# Antibody variants against the helical face of a ComN-like regulator

The antibody Fv covered a mostly helical surface of the ComN-like post-transcriptional regulator from Bacillota. Its light chain lay over a cluster of basic side chains, while its heavy chain reached across a proline, a glutamine and a tryptophan to an acidic patch.

Target sequence: MIDNQLVTDIVNRRKSLHPDDPSVQKEWERLTNIFTKNEDDTVDYFQNCNPEILAWLSEVFEDISAVLQSQRFITCIEGLALKYPGLDLDLDVSYAKKSMNGN

Starting Fv: VH: QVQLVQSGAEVKKPGASVKVSCKASGYTFTSYVIHWVRQAPGQGLEWMGYINPRYDVKSYHQNFKDRVTMTRDTSISTAYMELSRLRSDDTAVYYCARGPADIISSWALAIWGQGTTVTVSS VL: DIVMSQSPSSLSASVGDRVTITCKSSQSLYDDIDNANELAWYQQKPGKSPKLLIYWADKLESGVPDRFSGSGSGTDFTLTISSLQPEDFATYYCQQDDSYITFGQGTKLEIK

Structure prediction before any mutation:
């Protein structure tokens, strides 16, 4: 099961960084590591995700998809883009879809 | 097997540029950042910067940021480091390196290229 | 940059000796999200690329003999070789990755 507080802490650290700070890359790696360990846990997390946190997590959709190779994850984030049109998730969902092998 | 293979040795004059290549194989190239590290003869290790090959995002150490350019070509799984306005104290072995096999937040450098010797002489 | 200071700069020891090398950082390397100290140890033999031994201060890299161990926290770290072997003749570097990457100046280990 994915630790909600841990994800929130990482996102808050990411939010505090200047976009050019090289430490942004380490926060992306922390999130990708969490969300690529178990497909079921990842899908469950995103189905119940706080939209404020979700808006930042879209930055790593492509990283997650490239490792996980999960159509369930793709279907999940497509649903989130429809559920939260104001979060502008479509581009990141598109990149995540393009990172699927053999499609 | 995971491997980083670098281009061959270079001899340059002061004021020239050098471009070192680092070809990755045995893993998904875009999933790992590539770091560049150099070592002058008889000296320690000096980190130069990294490139994230998925997004073409790069960060350079302050000592190199006005002379170094890091690029990549994802179609051939190759990273490049170019150093311009070379001086004699740029004589060193240049390494590319990658983090551990698992995707973790450690920038411990588990996989190293064989090194590229760059000699800058008048 | 975080300054990494190694001690000693060189030492000589005999096969079978217990060897310790220390590394001090100018600021704490502990990361409370990773719950780890962002420190690695490397071995480098002449003419070869560095080889990772230890990451996160005390985690042994795969394929590294268990006579190597790391300890320490915050600003003070130690690499230990419990029983020195002839193949352990090398230069050893510590490295932090809490803020960019910096290396210590190295410790040259010579075997008598």
């Amino acid at each position: 099961m994915i630790d909600n507080q841990l994800v929130t802490d990482i996102v808050n650290r990411r939010k505090s960084l200047h976009p050019d700070d090289p430490s942004v890359q380490k926060e992306w790696e922390r999130l990708t590591n969490i969300f690529t360990k178990n497909e079921d846990d990842t899908v469950d997390y995103f189905q119940n995700c706080n939209p404020e946190i979700l808006a930042w997590l879209s930055e790593v959709f492509e990283d997650i998809s490239a490792v996980l190779q999960s159509q369930r994850f793709i279907t999940c984030i497509e649903g989130l883009a429809l559920k939260y049109p104001g979060l502008d998730l479509d581009l990141d969902v598109s990149y995540a879809k393009k990172s699927m092998n053999g499609n | 097997q995971v491997q980083l293979v670098q281009s061959g040795a270079e001899v340059k004059k002061p004021g020239a540029s050098v471009k070192v290549s680092c070809k990755a194989s045995g893993y998904t190239f875009t999933s790992y950042v590539i770091h560049w590290v150099r070592q002058a003869p008889g000296q320690g290790l000096e980190w130069m910067g990294y490139i994230n090959p998925r997004y073409d995002v790069k960060s350079y150490h302050q000592n190199f940021k006005d002379r170094v350019t890091m690029t990549r070509d994802t179609s051939i799984s190759t990273a490049y480091m170019e150093l311009s306005r070379l001086r004699s104290d740029d004589t060193a072995v240049y390494y590319c390196a990658r983090g551990p096999a698992d995707i973790i937040s450690s920038w411990a450098l588990a996989i190293w290229g064989q090194g590229t010797t760059v000699t800058v002489s008048s | 940059d975080i300054v990494m200071s190694q001690s000693p700069s060189s030492l000589s020891a005999s096969v079978g000796d217990r060897v310790t090398i220390t590394c001090k950082s100018s600021q704490s390397l502990y990361d409370d999200i990773d719950n780890a100290n962002e420190l690695a140890w490397y071995q480098q033999k002449p003419g070869k690329s560095p080889k990772l031994l230890i990451y996160w201060a005390d985690k042994l890299e795969s394929g590294v003999p268990d006579r190597f161990s790391g300890s320490g926290s915050g600003t003070d770290f130690t690499l230990t070789i419990s029983s020195l072997q002839p193949e352990d003749f090398a230069t050893y570097y510590c490295q932090q990755d809490d803020s960019y990457i910096t290396f210590g100046q190295g410790t040259k280990l010579e075997i008598k």

All structures were computed, and whether a mutation helped, hurt or preserved binding was likewise calculated rather than measured. Numbering is sequential along each chain. Binder residues are marked heavy or light, and all others belong to the target. Each variant was built on the running best, initially the starting Fv.

## Heavy I to Y at position 104

The isoleucine, in CDR-H3, only grazed target E29 and N33. After this mutation, the complex was predicted to hold together about as before, and the starting Fv remained the running best. The tyrosine found no lasting partner, while heavy I103 lost its contact with T32 and heavy S105 its backbone hydrogen bond to K26. The ring apparently added nothing useful.

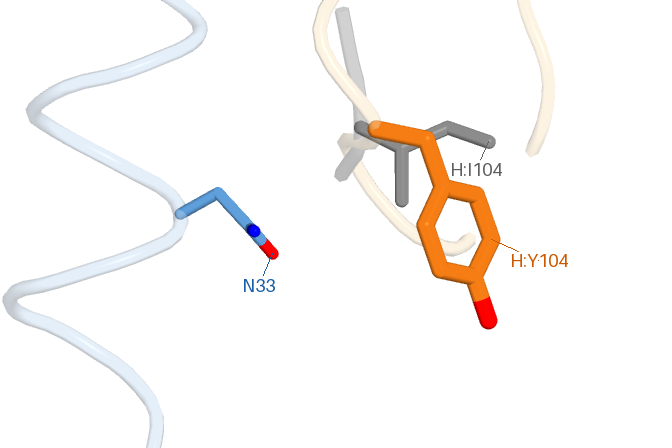
Heavy I to Y at position 104 near target N33, with the old side chain in gray, the new one in orange and the target residue in blue. These views use one predicted model apiece and draw its polar contacts as dashes; the text goes by what most predictions agree on, which may be fewer bonds.

## Heavy Y to R at position 55

This CDR-H2 tyrosine rested against W28 and D63 and hydrogen-bonded to the latter. Should arginine replace it, the prediction ran, recognition of the target would improve greatly, and this variant became the running best. The arginine kept the contact with W28, hydrogen-bonded to the backbone of E59 and formed a salt bridge with D63. Although heavy R54 lost its bridge to E62, a long cationic side chain probably suited a site where an aromatic ring borders acidic residues.

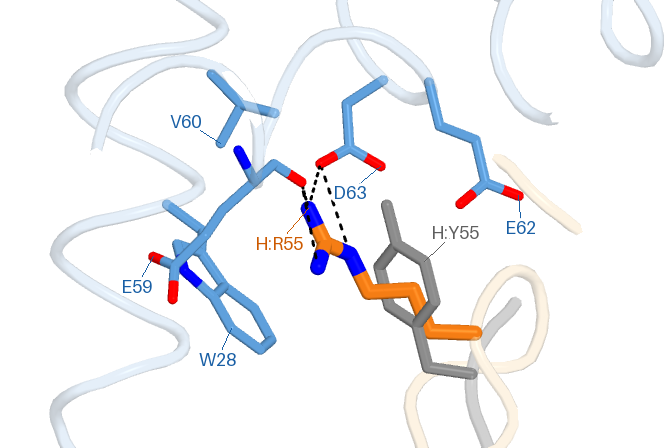
Heavy Y to R at position 55, with target W28, E59, E62 and D63.

## Light D to W at position 34

In CDR-L1, this aspartate formed a salt bridge with R30. Against the target, the tryptophan form was predicted to perform worse than the running best and was dropped. The indole lay against target R30 and I34, and light D32 lost its bridge to R13. The added packing seemingly did not repay the loss of charge pairing.

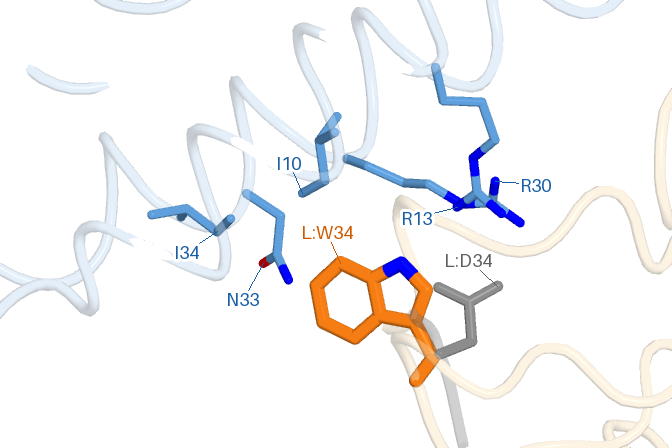
Light D to W at position 34, with target R13, R30 and I34.

## Light D to Y at position 97

This CDR-L3 aspartate held K26 through both a salt bridge and a backbone hydrogen bond. With tyrosine there, the Fv ranked below the running best in predicted binding, so the aspartate stayed. The backbone bond survived, but K26 lost its salt bridges to this position and to light E38. The lysine was presumably left short of countercharge.

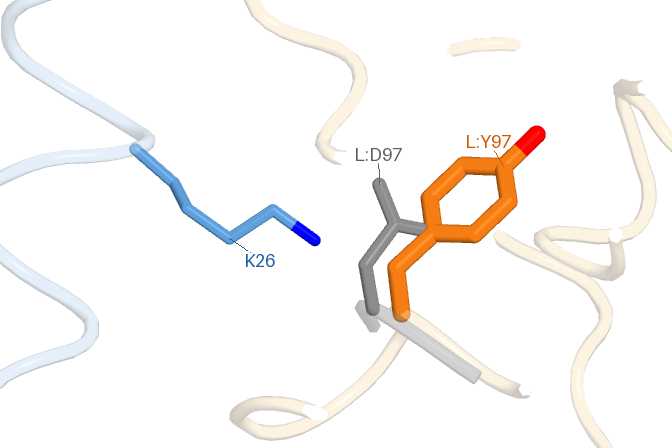
Light D to Y at position 97, beside target K26.

## Heavy R to M at position 55 and light I to W at position 33

The heavy arginine engaged W28, E59 and D63, while the light isoleucine, in CDR-L1, sat against D9, I10 and R13. Owing to these mutations, the modelled complex weakened sharply, and neither was kept. The Fv could not be placed reliably, leaving no new contacts to interpret. Lost charge and added bulk were both plausible causes, but they could not be separated.

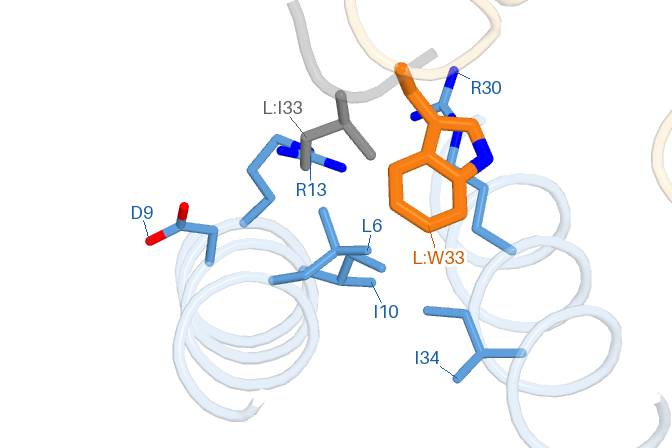
Light I to W at position 33, with target D9, I10 and R13.

## Heavy V to Y at position 33 and light D to T at position 98

The valine in CDR-H1 touched Q25, and the aspartate in CDR-L3 just brushed K26. Were both replaced, recognition was expected to deteriorate severely, so the running best stood. The tyrosine hydrogen-bonded to Q25 and reached E29, while the threonine stayed peripheral. Heavy N52 and heavy W107 no longer packed against Q25, suggesting that the ring disturbed its neighbours, though neither mutation was tested alone.

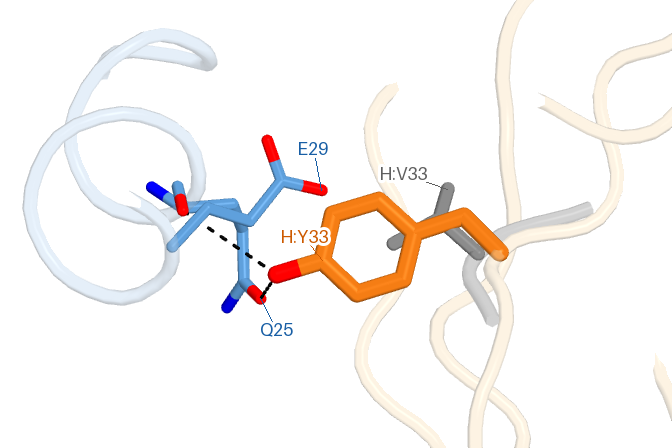
Heavy V to Y at position 33, with target Q25 and E29.

## Heavy W to R at position 107 and light I to Q at position 33

The CDR-H3 tryptophan lay across Q25, K26 and E29 and hydrogen-bonded to E29, while the light isoleucine covered D9, I10 and R13. Against the target, this double mutant was computed to perform far worse than the running best and was discarded. No trustworthy arrangement of the complex emerged. Both mutations traded nonpolar surface for polar groups, and either might have been responsible.

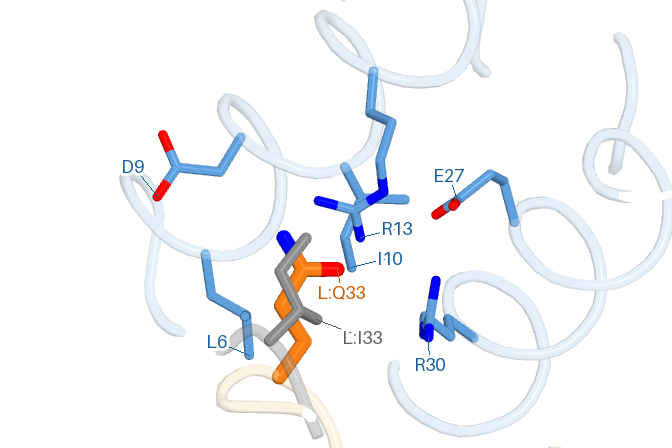
Light I to Q at position 33, with target D9, I10 and R13.

## Light D to Y at position 31

This CDR-L1 aspartate made salt bridges to both R13 and R30. With tyrosine in its place, the Fv fell far below the running best in predicted binding, and the aspartate was retained. The new side chain packed against both arginines and hydrogen-bonded to them and to E27. Those neutral contacts were probably a poor substitute for a carboxylate between positive charges.

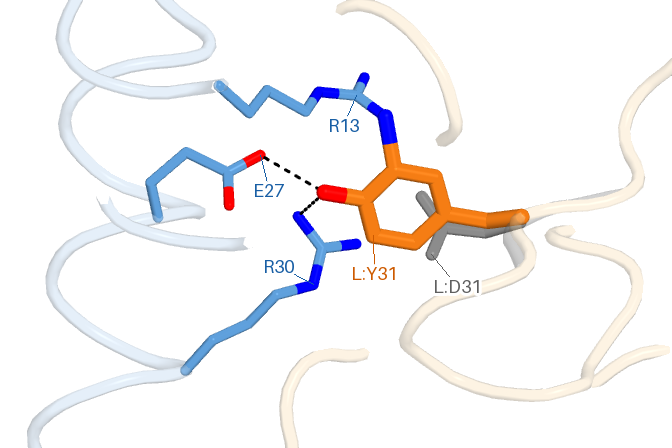
Light D to Y at position 31, with target R13, E27 and R30.

## Light D to Y at position 31 and light S to Y at position 99

The aspartate bridging R13 and R30 was replaced again, now together with a CDR-L3 serine that skimmed P22 and S23. Owing to the pair, the complex was predicted to weaken greatly, and both were dropped. Light Y99 settled against P22 and S23, but light Y31 scarcely reached R30, and light D32 lost its bridge to R13. The new packing apparently could not rescue the missing charge.

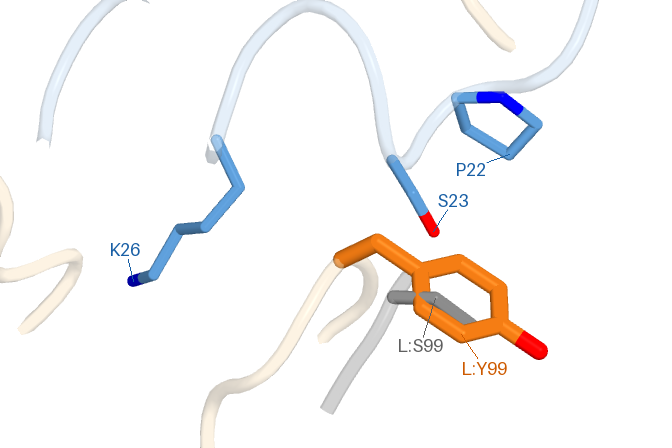
Light S to Y at position 99, with target P22, S23 and K26.

## Heavy I to P at position 104

In the running best, this isoleucine made only glancing contact with E29. Should proline be introduced, recognition was expected to improve, and this variant became the running best, carrying heavy R55 with it. The proline took over the contact with N33 from heavy I103, and heavy R54 gained packing against D63. Its compact ring may have fitted the helix surface while restraining CDR-H3.

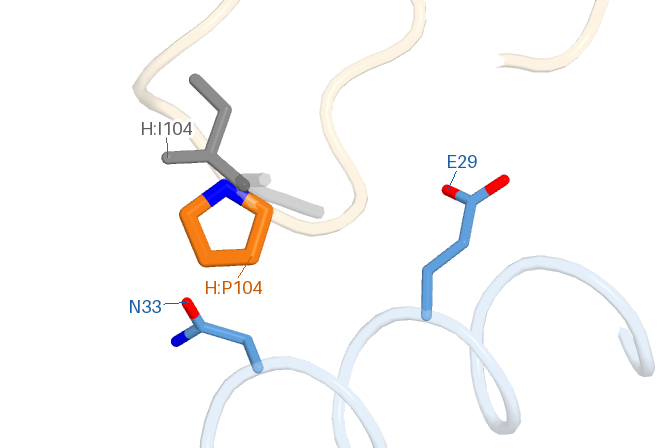
Heavy I to P at position 104, with target E29 and N33.

## Heavy S to W at position 105 and light D to Y at position 34

The CDR-H3 serine sat against K26 and R30, its backbone hydrogen-bonded to K26, and the light aspartate paired with R30. Against the target, the doubly aromatic form was predicted to fare much worse than the running best and was set aside. The tryptophan spread over E29, R30 and N33, and the tyrosine leaned on R30. Both the backbone bond and the salt bridge disappeared, and either loss could have mattered.

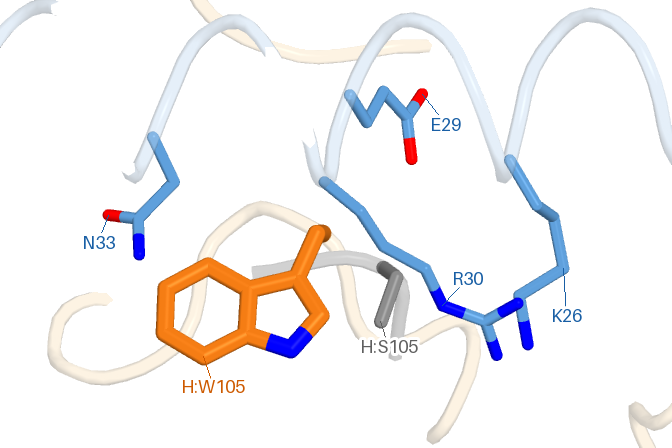
Heavy S to W at position 105, with target K26, E29, R30 and N33.

## Heavy P to N at position 104

The proline rested on N33. With asparagine there, the Fv ranked below the running best in modelled binding, so the proline stayed. The asparagine hardly met N33, which suggested that the proline's close fit, its rigidity or both had been useful.

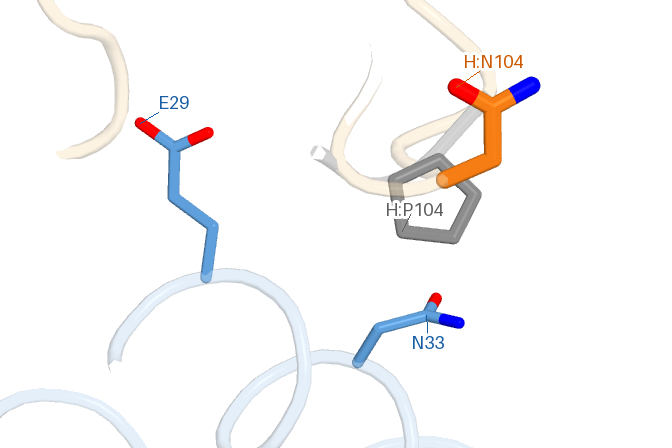
Heavy P to N at position 104, with target E29 and N33.

## Light I to D at position 33

The isoleucine now lay against I10 and R13. Owing to this mutation, the computed complex weakened severely, and the running best was unchanged. The aspartate contacted L6 and I10 and formed salt bridges with R13 and R30, but it also came close to the negatively charged E27, and light D31 lost its bridge to R13. Repulsion and competition for the arginine probably outweighed the new pairings.

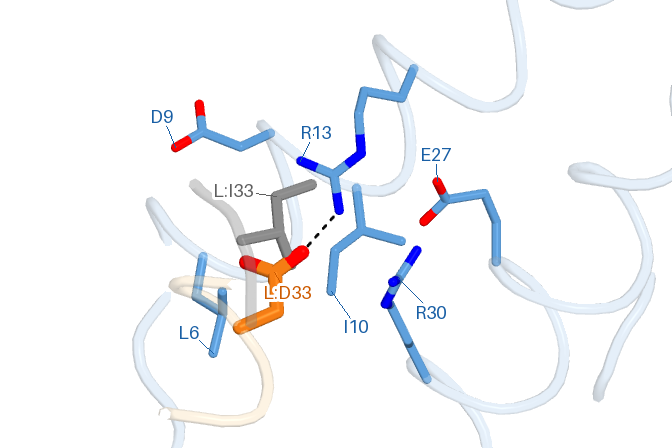
Light I to D at position 33, with target I10, R13, E27 and R30.

## Light I to Y at position 33

The same isoleucine, on I10 and R13, was next exchanged for an aromatic residue. Were this mutation made, recognition was predicted to deteriorate sharply, so the isoleucine remained. The tyrosine extended the packing to L6 and D9, while light D32 lost its bridge to R13. The ring may have shifted the loop, but the contacts did not explain so large a decline.

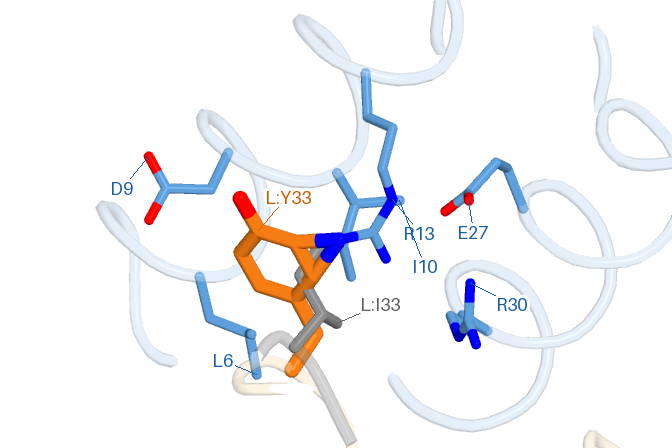
Light I to Y at position 33, with target L6, D9, I10 and R13.

## Light D to N at position 32

This CDR-L1 aspartate formed a salt bridge with R13. Against the target, the asparagine form was predicted to perform on a par with the running best and was not carried forward. The amide hydrogen-bonded to R13 instead. The charge seemed dispensable here, perhaps because light D31 already paired with that arginine.

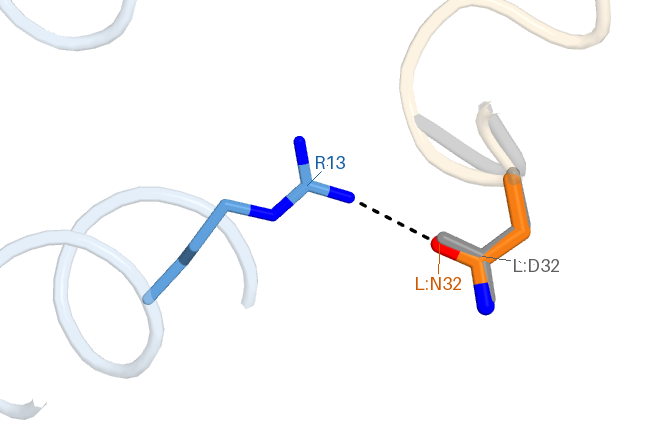
Light D to N at position 32, beside target R13.

## Light D to S at position 32 and light D to L at position 98

The first aspartate paired with R13, while the second lay at the fringe of K26. With both mutations, the Fv ranked above the running best in predicted binding and replaced it. The serine only grazed R13 and the leucine only grazed K26, so the contacts did not explain the gain. Shedding surplus charge from acidic loops might have helped, but neither mutation could be credited alone.

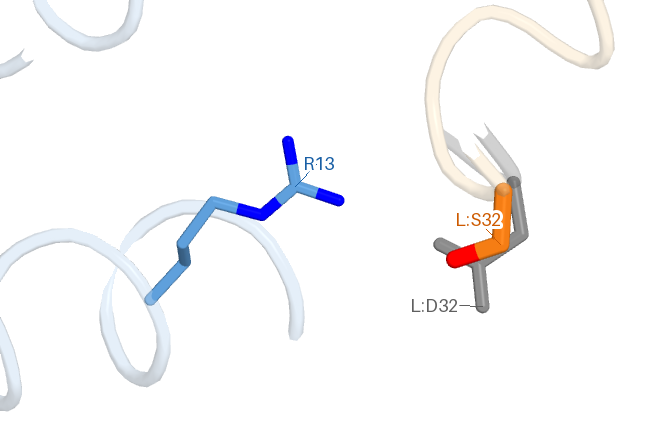
Light D to S at position 32, beside target R13.

## The overall best design

The best Fv combined heavy Y to R at position 55, heavy I to P at position 104, light D to S at position 32 and light D to L at position 98. It was predicted to bind far better than the starting Fv, and its interface was modelled with confidence.

Final Fv: VH: QVQLVQSGAEVKKPGASVKVSCKASGYTFTSYVIHWVRQAPGQGLEWMGYINPRRDVKSYHQNFKDRVTMTRDTSISTAYMELSRLRSDDTAVYYCARGPADIPSSWALAIWGQGTTVTVSS VL: DIVMSQSPSSLSASVGDRVTITCKSSQSLYDSIDNANELAWYQQKPGKSPKLLIYWADKLESGVPDRFSGSGSGTDFTLTISSLQPEDFATYYCQQDLSYITFGQGTKLEIK

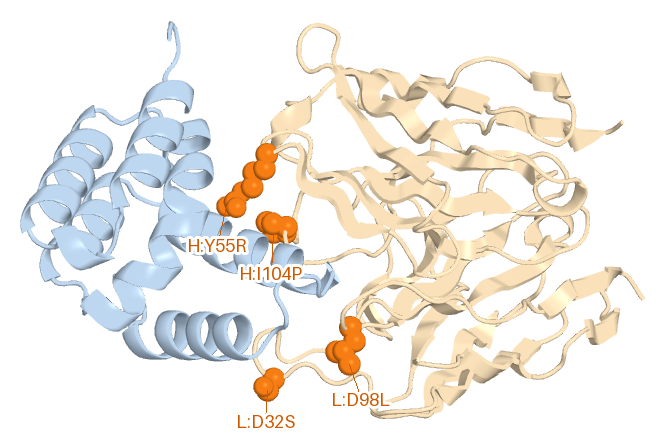
The whole final complex, with the target in pale blue, the Fv in pale orange and the side chains that differ from the start as orange spheres.

## What this target wants from a binder

On the light chain, the predictions favored carboxylates placed directly against the basic cluster: light D31 between R13 and R30, light D34 on R30, and light D97 with light E38 on K26. Light position 33 did best as isoleucine, a moderately sized nonpolar residue over I10 and R13. Light positions 32 and 98 needed no charge, and serine and leucine were favored there as a pair.

On the heavy chain, they favored arginine at position 55, spanning W28 and D63, and proline at position 104 against N33. The best design also retained the small heavy V33 and heavy S105 and the aromatic heavy W107 along the helix from Q25 to R30, although these were changed only in double mutants. Heavy Y50 and heavy N52 held the patch around P22 and Q25 but were never varied.

The predictions argued against trading the acids at light positions 31, 34 and 97 for aromatic rings, and against putting an acid or a bulky ring at light position 33. On this surface, well-placed charges and a close fit generally counted for more than extra contact area.